Biochemist: This site on a bacterial cupin mixes aromatic side chains with acids and lysines, mostly on strands. How does an antibody Fv cover the greasy parts without burying charges unpaired?

The target sequence: MEIEVRKPTPEELEKLNIKSWPIWEKEESSFDWYYDEQETCYFLEGEVEVELPDGRRIKVEKGDLAVFPQGLKCKWNIKKAVRKHYNFG

The starting Fv, numbered sequentially along each chain: VH: EVQLVESGGGVVQPGGSLRLSCVASGFTVRKYDMNWVRQAPGKGLEWVAFVRDGRDKKYYAESVRGRFTISRDDSKNTVFLQMDSLRPEDTAIYYCAKDNGNYASKTVDRYFDHWGQGTLVTVSS VL: QSALTQPASVSGSPGQSITISCTGTSSDIGFFNFVSWYRQHPGEAPKAIIFDVSKRPSGISNRFSGSKFGNTASLTISGLQAEDEADYYCAAFASDGPTLFGGGTKVTVL

Folding the sequences together gives this model.
């Protein structure tokens, strides 16, 4: 399973209609997560290290678009408080 | 006070159907992941299904996929489990369980913090 | 996937401490902190006593403690009392779903 992380263009954000997506916020913390469906996130603020059981570590930060695939199990290590738009499916 | 009350269990022949209900009070079911967990006589606990908070996304254990359907009626604060094509191995006490964590409320500590008393389903010829 | 492995039974005398093990894999208990414990008295529903390896829900006695080492989680009951006689289940991530339970451990107070 692959987590996609990239810096989207303003045109891409507009096509996705990011501003219509709900907001999620979380302070510095660590927790486990199971994705029962794909989630797409655009990070307005924050920094997260996402750990996978196979040893991979993926950084996600302000300005990133991240796609978490269905079935993913991971740890979130929030290093700086997160504010993000999110959408499922 | 949080309460979950299951009903709808009974005796049914293989291939039959039952509909279980779980009426909740003291919290809004739409705001939490709601689960069914079953326990066969003399056996341990087995997770069966859940419905996602705020969204009508549903997830099932492989042993019941395609036969069971979980649903929610927000106006009655009630969760249902429709069980079709029942088999003898489905015989169990069925518990409704609330998850403490949910995505929308930013509560990330996951465990079953409240359980109903269960309803018995017996599948026998 | 195999169930999480728990001993079938553990016994102790009043006032003693006992420990119940729950062994999984490096892909569940060995990596994640999603580990919870449930107590079930005969004829009753399960009740959460530990979550996130070692945290207690409100109202749960500090006689109950949890830990893990490697792929094994442990529930310790100190100051054993008659009311602790029950079945105890651990839970962790399943391979093909959100939650897998252990087979359960019957605690007997002698």
């Amino acid at each position: 399973m692959e987590i996609e992380v990239r810096k989207p263009t303003p045109e891409e954000l507009e096509k996705l209609n990011i501003k219509s997506w709900p907001i999620w916020e979380k302070e510095e913390s660590s927790f486990d997560w199971y994705y029962d469906e794909q989630e797409t996130c655009y990070f307005l603020e924050g920094e997260v290290e996402v750990e996978l059981p196979d040893g991979r570590r993926i950084k996600v930060e302000k300005g990133d678009l991240a796609v978490f695939p269905q079935g993913l199990k991971c740890k979130w290590n929030i290093k700086k408080a997160v504010r993000k738009h999110y959408n499922f499916g | 006070e949080v309460q979950l009350v299951e009903s709808g269990g009974g005796v049914v022949q293989p291939g039959g159907s039952l509909r279980l209900s779980c009426v909740a009070s003291g919290f809004t079911v739409r705001k939490y992941d709601m689960n069914w967990v079953r326990q066969a006589p003399g056996k341990g606990l087995e997770w069966v299904a859940f419905v996602r908070d705020g969204r009508d996304k549903k997830y099932y254990a492989e042993s019941v996929r395609g036969r069971f359907t979980i649903s929610r009626d927000d106006s009655k604060n009630t969760v249902f489990l429709q069980m079709d094509s029942l088999r003898p191995e489905d015989t169990a006490i069925y518990y409704c369980a609330k998850d403490n964590g949910n995505y929308a409320s930013k509560t990330v500590d996951r465990y079953f913090d409240h359980w109903g008393q269960g309803t018995l389903v017996t599948v026998s010829s | 996937q195999s169930a999480l492995t728990q001993p079938a039974s553990v016994s102790g005398s009043p006032g003693q401490s006992i420990t119940i093990s729950c062994t999984g894999t490096s892909s569940d208990i060995g990596f994640f902190n999603f580990v919870s414990w449930y107590r079930q008295h005969p004829g009753e529903a399960p009740k959460a006593i530990i979550f996130d390896v070692s945290k207690r829900p409100s109202g749960i006695s500090n006689r109950f403690s949890g830990s893990k080492f490697g792929n094994t989680a442990s529930l310790t009951i100190s100051g054993l009392q008659a009311e602790d006689e029950a079945d105890y289940y651990c839970a962790a991530f399943a391979s093909d779903g959100p939650t897998l339970f252990g087979g359960g451990t019957k605690v007997t107070v002698l």

Structural biologist: We can weigh that one change at a time. Every structure and binding effect here is computed, not measured.

Biochemist: The first round is heavy-chain V108S, in CDR-H3. What happens?

Structural biologist: The predicted effect is neutral. Valine lies against target Lys26 and Phe31, whereas the small, polar serine finds no stable partner. The pose shifts: heavy-chain Tyr103 loses contacts with target Trp24 and Glu39, while new bonds appear, including a salt bridge from heavy-chain Arg52 to target Glu37. These may offset the losses. Valine stays.

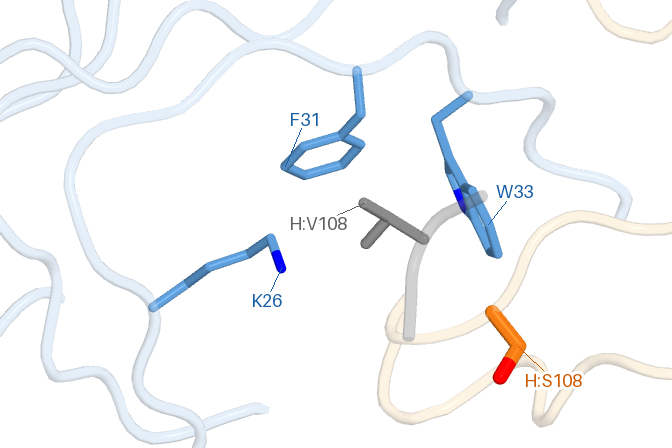
Heavy-chain V108S near target Lys26, Phe31 and Trp33, with the old side chain gray, the new one orange and target residues blue. Only one of the repeated predictions is pictured each time, with dashes for its possible hydrogen bonds; only those that persist from model to model count as bonds in the text.

Biochemist: What about heavy-chain F50L, in CDR-H2?

Structural biologist: The modelled interface is about as good as before. Phenylalanine rests on target Asp36, and leucine loses that contact, but heavy-chain Arg55 gains a salt bridge to the same aspartate. A ring beside a carboxylate may contribute little. The starting design stands.

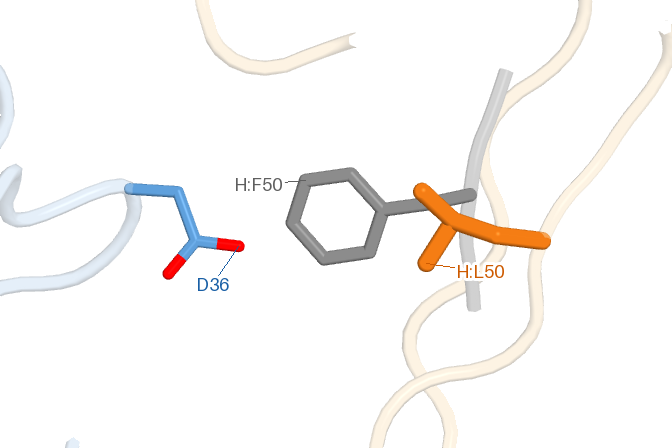
Heavy-chain F50L beside target Asp36.

Biochemist: And light-chain S95D, in CDR-L3?

Structural biologist: It makes no appreciable predicted difference. A backbone hydrogen bond to target Lys73 becomes a salt bridge, while heavy-chain Tyr103 loses touch with target Lys84 and Tyr86. The new charge pair may only repay those losses and the cost of shedding water. Serine remains.

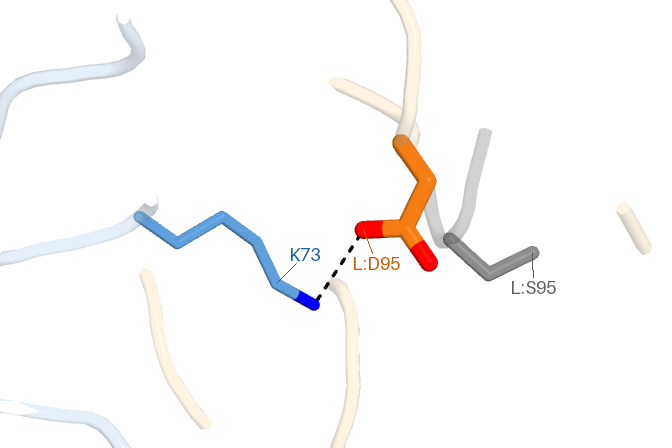
Light-chain S95D with target Lys73.

Biochemist: Next door, light-chain D96Y?

Structural biologist: The predicted effect is again neutral, and the change is left behind. Aspartate only grazes target Lys73, and tyrosine only grazes target Tyr34. The position seems too peripheral for either charge or ring to matter.

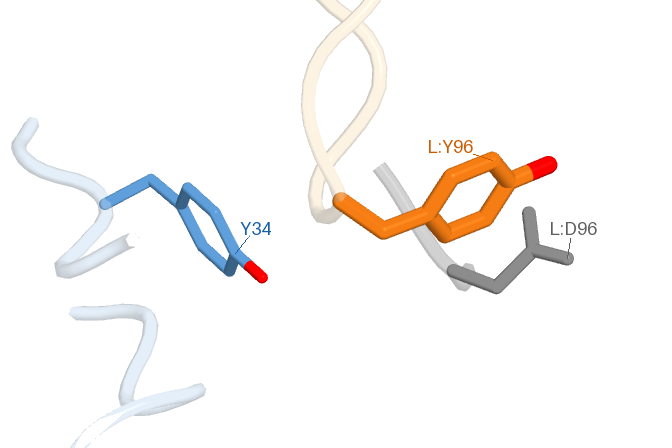
Light-chain D96Y near target Tyr34.

Biochemist: How does light-chain F34W fare, in CDR-L1?

Structural biologist: The modelled interface improves, making this the best design so far. Phenylalanine touches target Asp32 and hydrogen-bonds to it through the backbone. Tryptophan gives up that bond but spans both Asp32 and Trp33, so its broader ring probably covers the strand better. Elsewhere, heavy-chain Lys57 gains a hydrogen bond to the backbone of target Asp36, and light-chain Phe31 leaves target Leu52. Later changes build on this design.

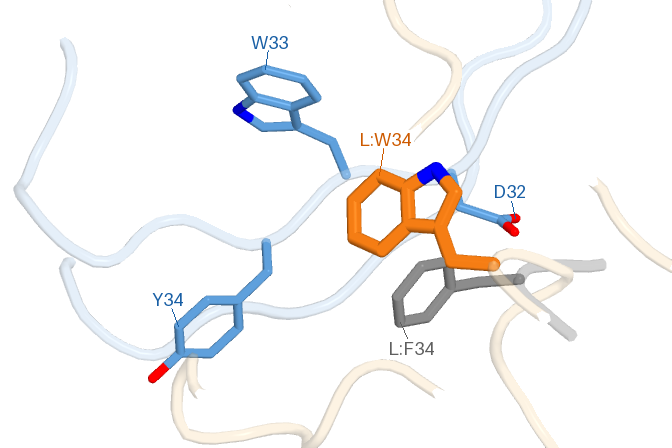
Light-chain F34W with target Asp32, Trp33 and Tyr34.

Biochemist: In the same loop, light-chain F32M?

Structural biologist: The predicted effect is negative, so phenylalanine stays. In the current design its ring sits against target Asp32, Tyr34 and Lys73. Methionine trades Tyr34 for Trp33, and heavy-chain contacts with target Lys26, Asp36 and Tyr86 drop away. A flexible chain may seat the loop less firmly than a flat ring.

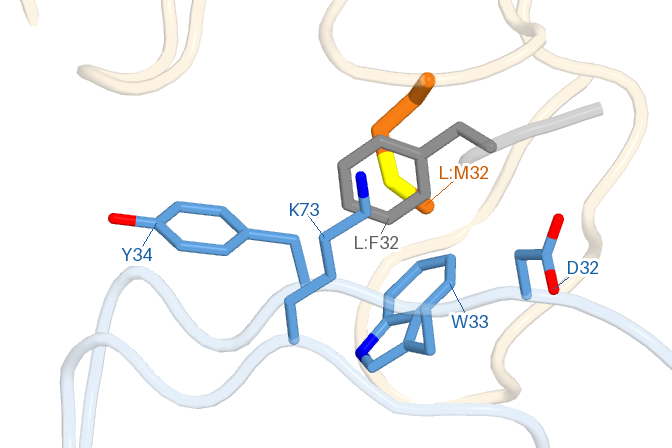
Light-chain F32M among target Asp32, Trp33, Tyr34 and Lys73.

Biochemist: And light-chain F32L?

Structural biologist: Here too the modelled interface deteriorates, and the change is dropped. Leucine keeps target Asp32 and Lys73 but misses Tyr34. Both replacements are hydrophobic and both lose that tyrosine, which suggests that the ring's shape and reach matter.

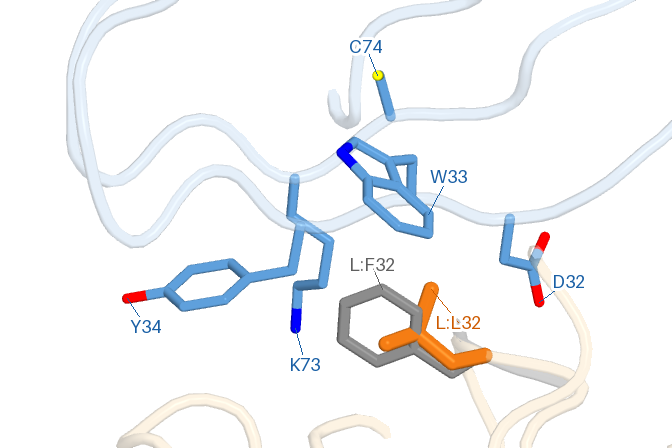
Light-chain F32L with target Asp32, Trp33, Tyr34, Lys73 and Cys74.

Biochemist: What does heavy-chain K57N do, in CDR-H2?

Structural biologist: Predicted binding holds level. Lysine hydrogen-bonds to the backbone of target Asp36 and lies along Glu37, while the shorter asparagine merely brushes them. That bond thus looks dispensable, and an unlikely explanation for the gain from light-chain F34W. Lysine is retained.

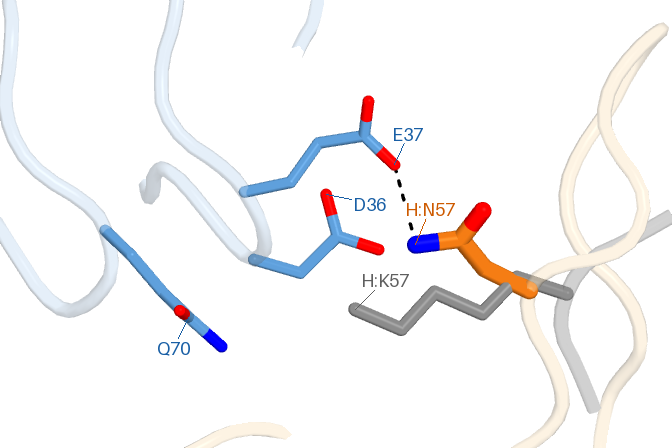
Heavy-chain K57N near target Asp36, Glu37 and Gln70.

Biochemist: Heavy-chain R52S, also in CDR-H2?

Structural biologist: That has a negative predicted effect. Arginine forms a salt bridge with target Asp36, which the short, uncharged serine hardly reaches. Heavy-chain Lys57 also loses its hydrogen bond, and heavy-chain Val108 comes off target Lys26. Arginine stays.

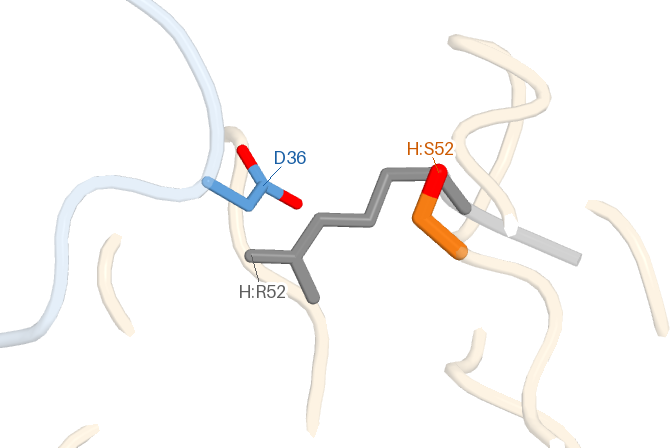
Heavy-chain R52S facing target Asp36.

Biochemist: And with heavy-chain R52T?

Structural biologist: The modelled interface deteriorates again, so this is set aside too. Threonine likewise barely meets target Asp36, this time without the losses elsewhere. The missing salt bridge is therefore the likely shared cause: a hydroxyl supplies neither arginine's charge nor its length.

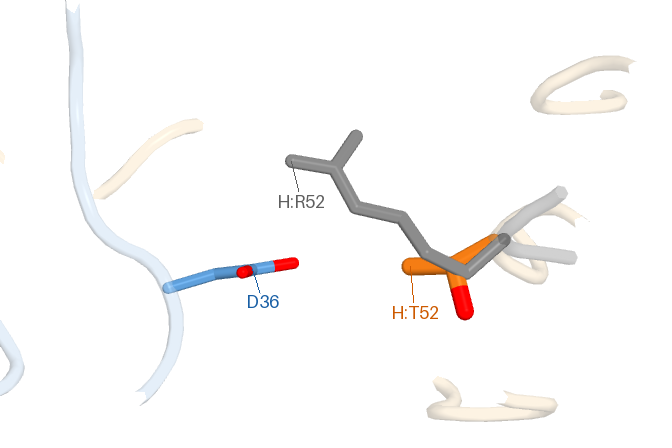
Heavy-chain R52T facing target Asp36.

Biochemist: What comes of heavy-chain Y103M, in CDR-H3?

Structural biologist: The predicted effect is negative, and tyrosine is kept. It nestles among target Trp24, Trp33, Glu39, Tyr86 and Phe88, with hydrogen bonds to Glu39 and Lys84 and a backbone bond to Trp24. Methionine only skims Trp24 and Tyr86. Tyrosine seems to suit this pocket by offering a ring to the aromatics and a hydroxyl to the charges, though this change cannot separate those roles.

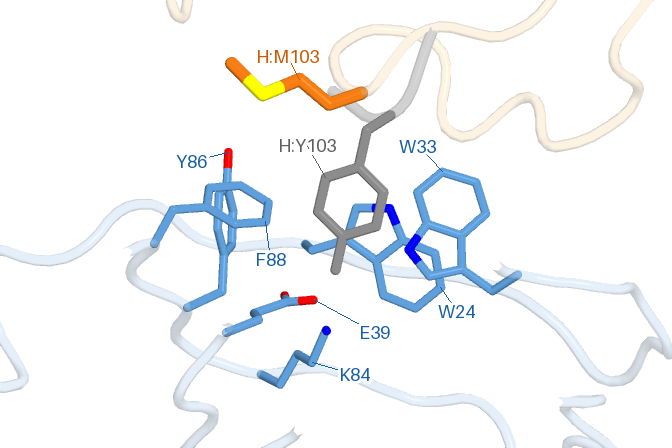
Heavy-chain Y103M amid target Trp24, Trp33, Glu39, Lys84, Tyr86 and Phe88.

Biochemist: Back in CDR-L3, light-chain S95G?

Structural biologist: The prediction is essentially unchanged. In the best design so far, serine makes a backbone hydrogen bond to target Tyr34, and glycine leaves only a faint touch. With aspartate also tolerated earlier, this position appears undemanding. Serine remains.

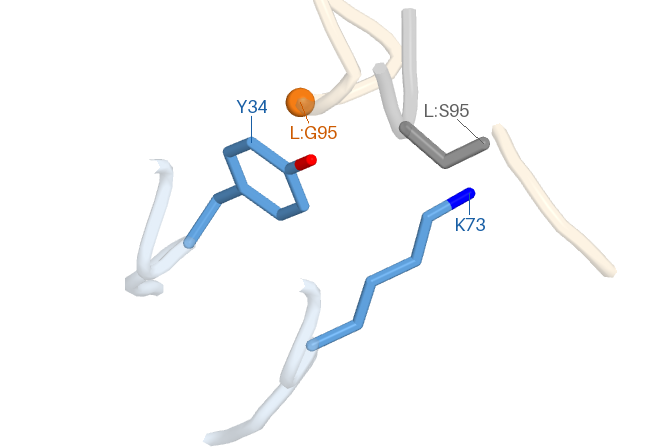
Light-chain S95G near target Tyr34 and Lys73.

Biochemist: How about light-chain S26L, in CDR-L1?

Structural biologist: The modelled interface deteriorates, and serine stays. It scarcely touches target Lys73, and leucine makes no lasting contact. Light-chain Phe31 and Ser95 actually gain packing, on target Leu52 and Lys73 respectively, so the contacts don't explain this result.

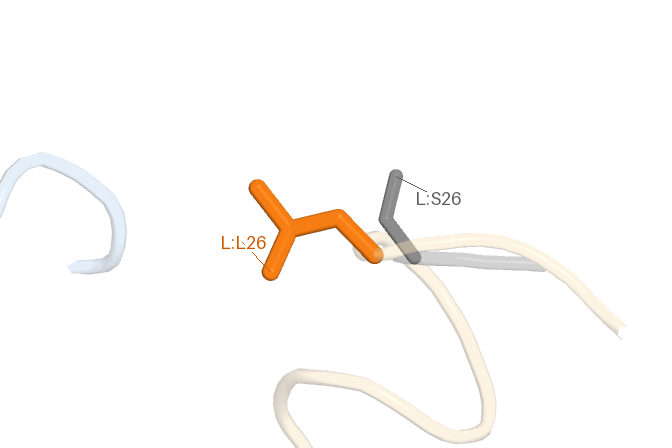
Light-chain S26L, with no target residue close enough to be drawn.

Biochemist: And light-chain N33K, in that loop?

Structural biologist: The predicted effect is strongly negative, and the change is discarded. Asparagine makes a backbone hydrogen bond to target Asp32. With lysine, the complex has no reliable predicted arrangement, so there are no new contacts to read. Perhaps the long, charged side chain disturbs the loop that presents the neighbouring rings, but that is conjecture.

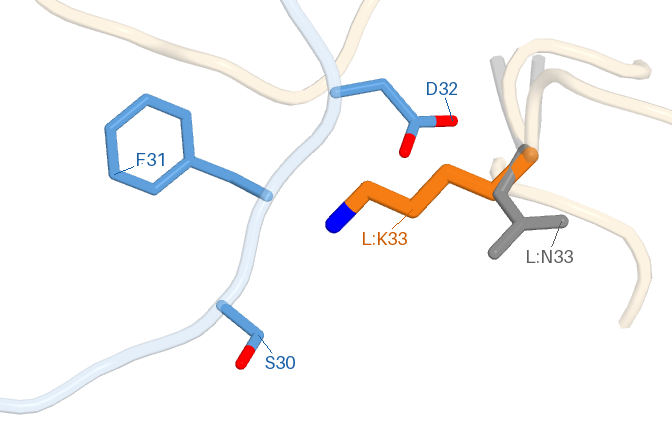
Light-chain N33K with target Ser30, Phe31 and Asp32.

Biochemist: What about heavy-chain R55Y, in CDR-H2?

Structural biologist: The modelled interface deteriorates, so arginine stays. It pairs with target Glu37 while lying against Phe88. Tyrosine preserves the packing but cannot form the salt bridge. Heavy-chain Tyr103 also loses contacts with target Trp24 and Glu39, but those same losses are tolerated with heavy-chain V108S, which points to the missing charge.

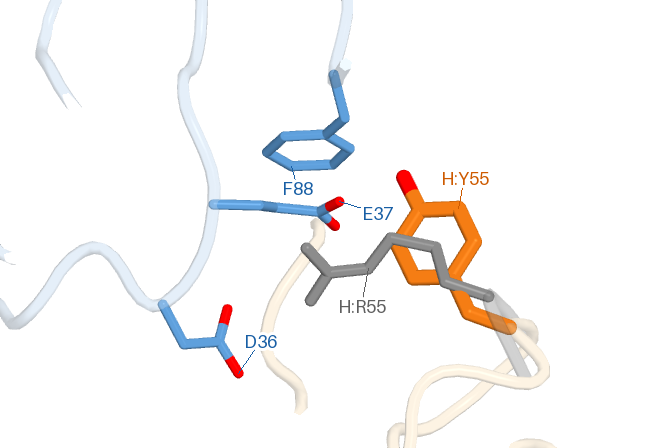
Heavy-chain R55Y near target Asp36, Glu37 and Phe88.

Biochemist: And heavy-chain K106G, in CDR-H3?

Structural biologist: The predicted effect is positive, and the change is kept. Lysine lies against target Trp24 and Glu25, although its starting salt bridge to Glu25 is already absent in the best design so far. Glycine sheds that packing but keeps the backbone hydrogen bond to target Lys26, and light-chain Ser95 gains packing on target Tyr34. Glycine may let the loop settle more easily, or spare the cost of confining an unpaired lysine.

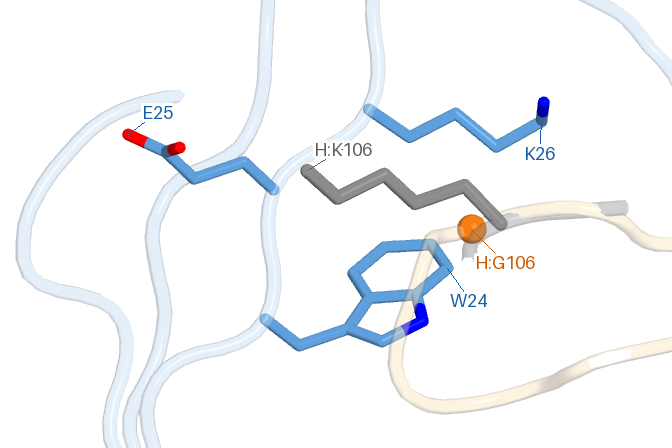
Heavy-chain K106G beside target Trp24, Glu25 and Lys26.

Biochemist: Which design comes out best overall?

Structural biologist: The one carrying light-chain F34W and heavy-chain K106G. Its predicted binding is far better than at the start, though confidence in the modelled interface is only moderate.

Its sequence: VH: EVQLVESGGGVVQPGGSLRLSCVASGFTVRKYDMNWVRQAPGKGLEWVAFVRDGRDKKYYAESVRGRFTISRDDSKNTVFLQMDSLRPEDTAIYYCAKDNGNYASGTVDRYFDHWGQGTLVTVSS VL: QSALTQPASVSGSPGQSITISCTGTSSDIGFFNWVSWYRQHPGEAPKAIIFDVSKRPSGISNRFSGSKFGNTASLTISGLQAEDEADYYCAAFASDGPTLFGGGTKVTVL

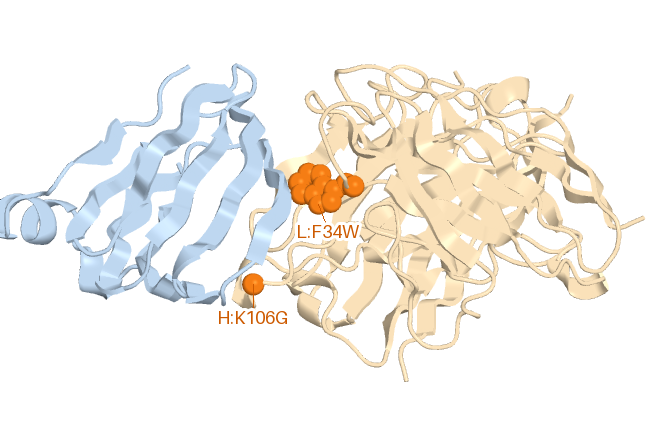
The whole final complex, with the target pale blue, the binder pale orange and side chains that differ from the start as orange spheres.

Biochemist: So what does this target want from a binder?

Structural biologist: The predictions favor rings on its strands and positive charges at its acidic loop. On the heavy-chain side, that means Tyr103 in the pocket of aromatic and charged residues, Arg52 and Arg55 against target Asp36 and Glu37, and glycine at 106, where a backbone bond seems enough. On the light-chain side, they favor Trp34 across target Asp32 and Trp33, Phe32 reaching target Tyr34, and Asn33 between them.

Heavy-chain positions 50, 57 and 108 and light-chain positions 95 and 96 tolerate the substitutions tried, without predicted gain. The predictions argue against replacing light-chain Phe32 or heavy-chain Tyr103 with aliphatic side chains, removing either arginine's charge, or placing leucine at light-chain 26, and most strongly against lysine at light-chain 33.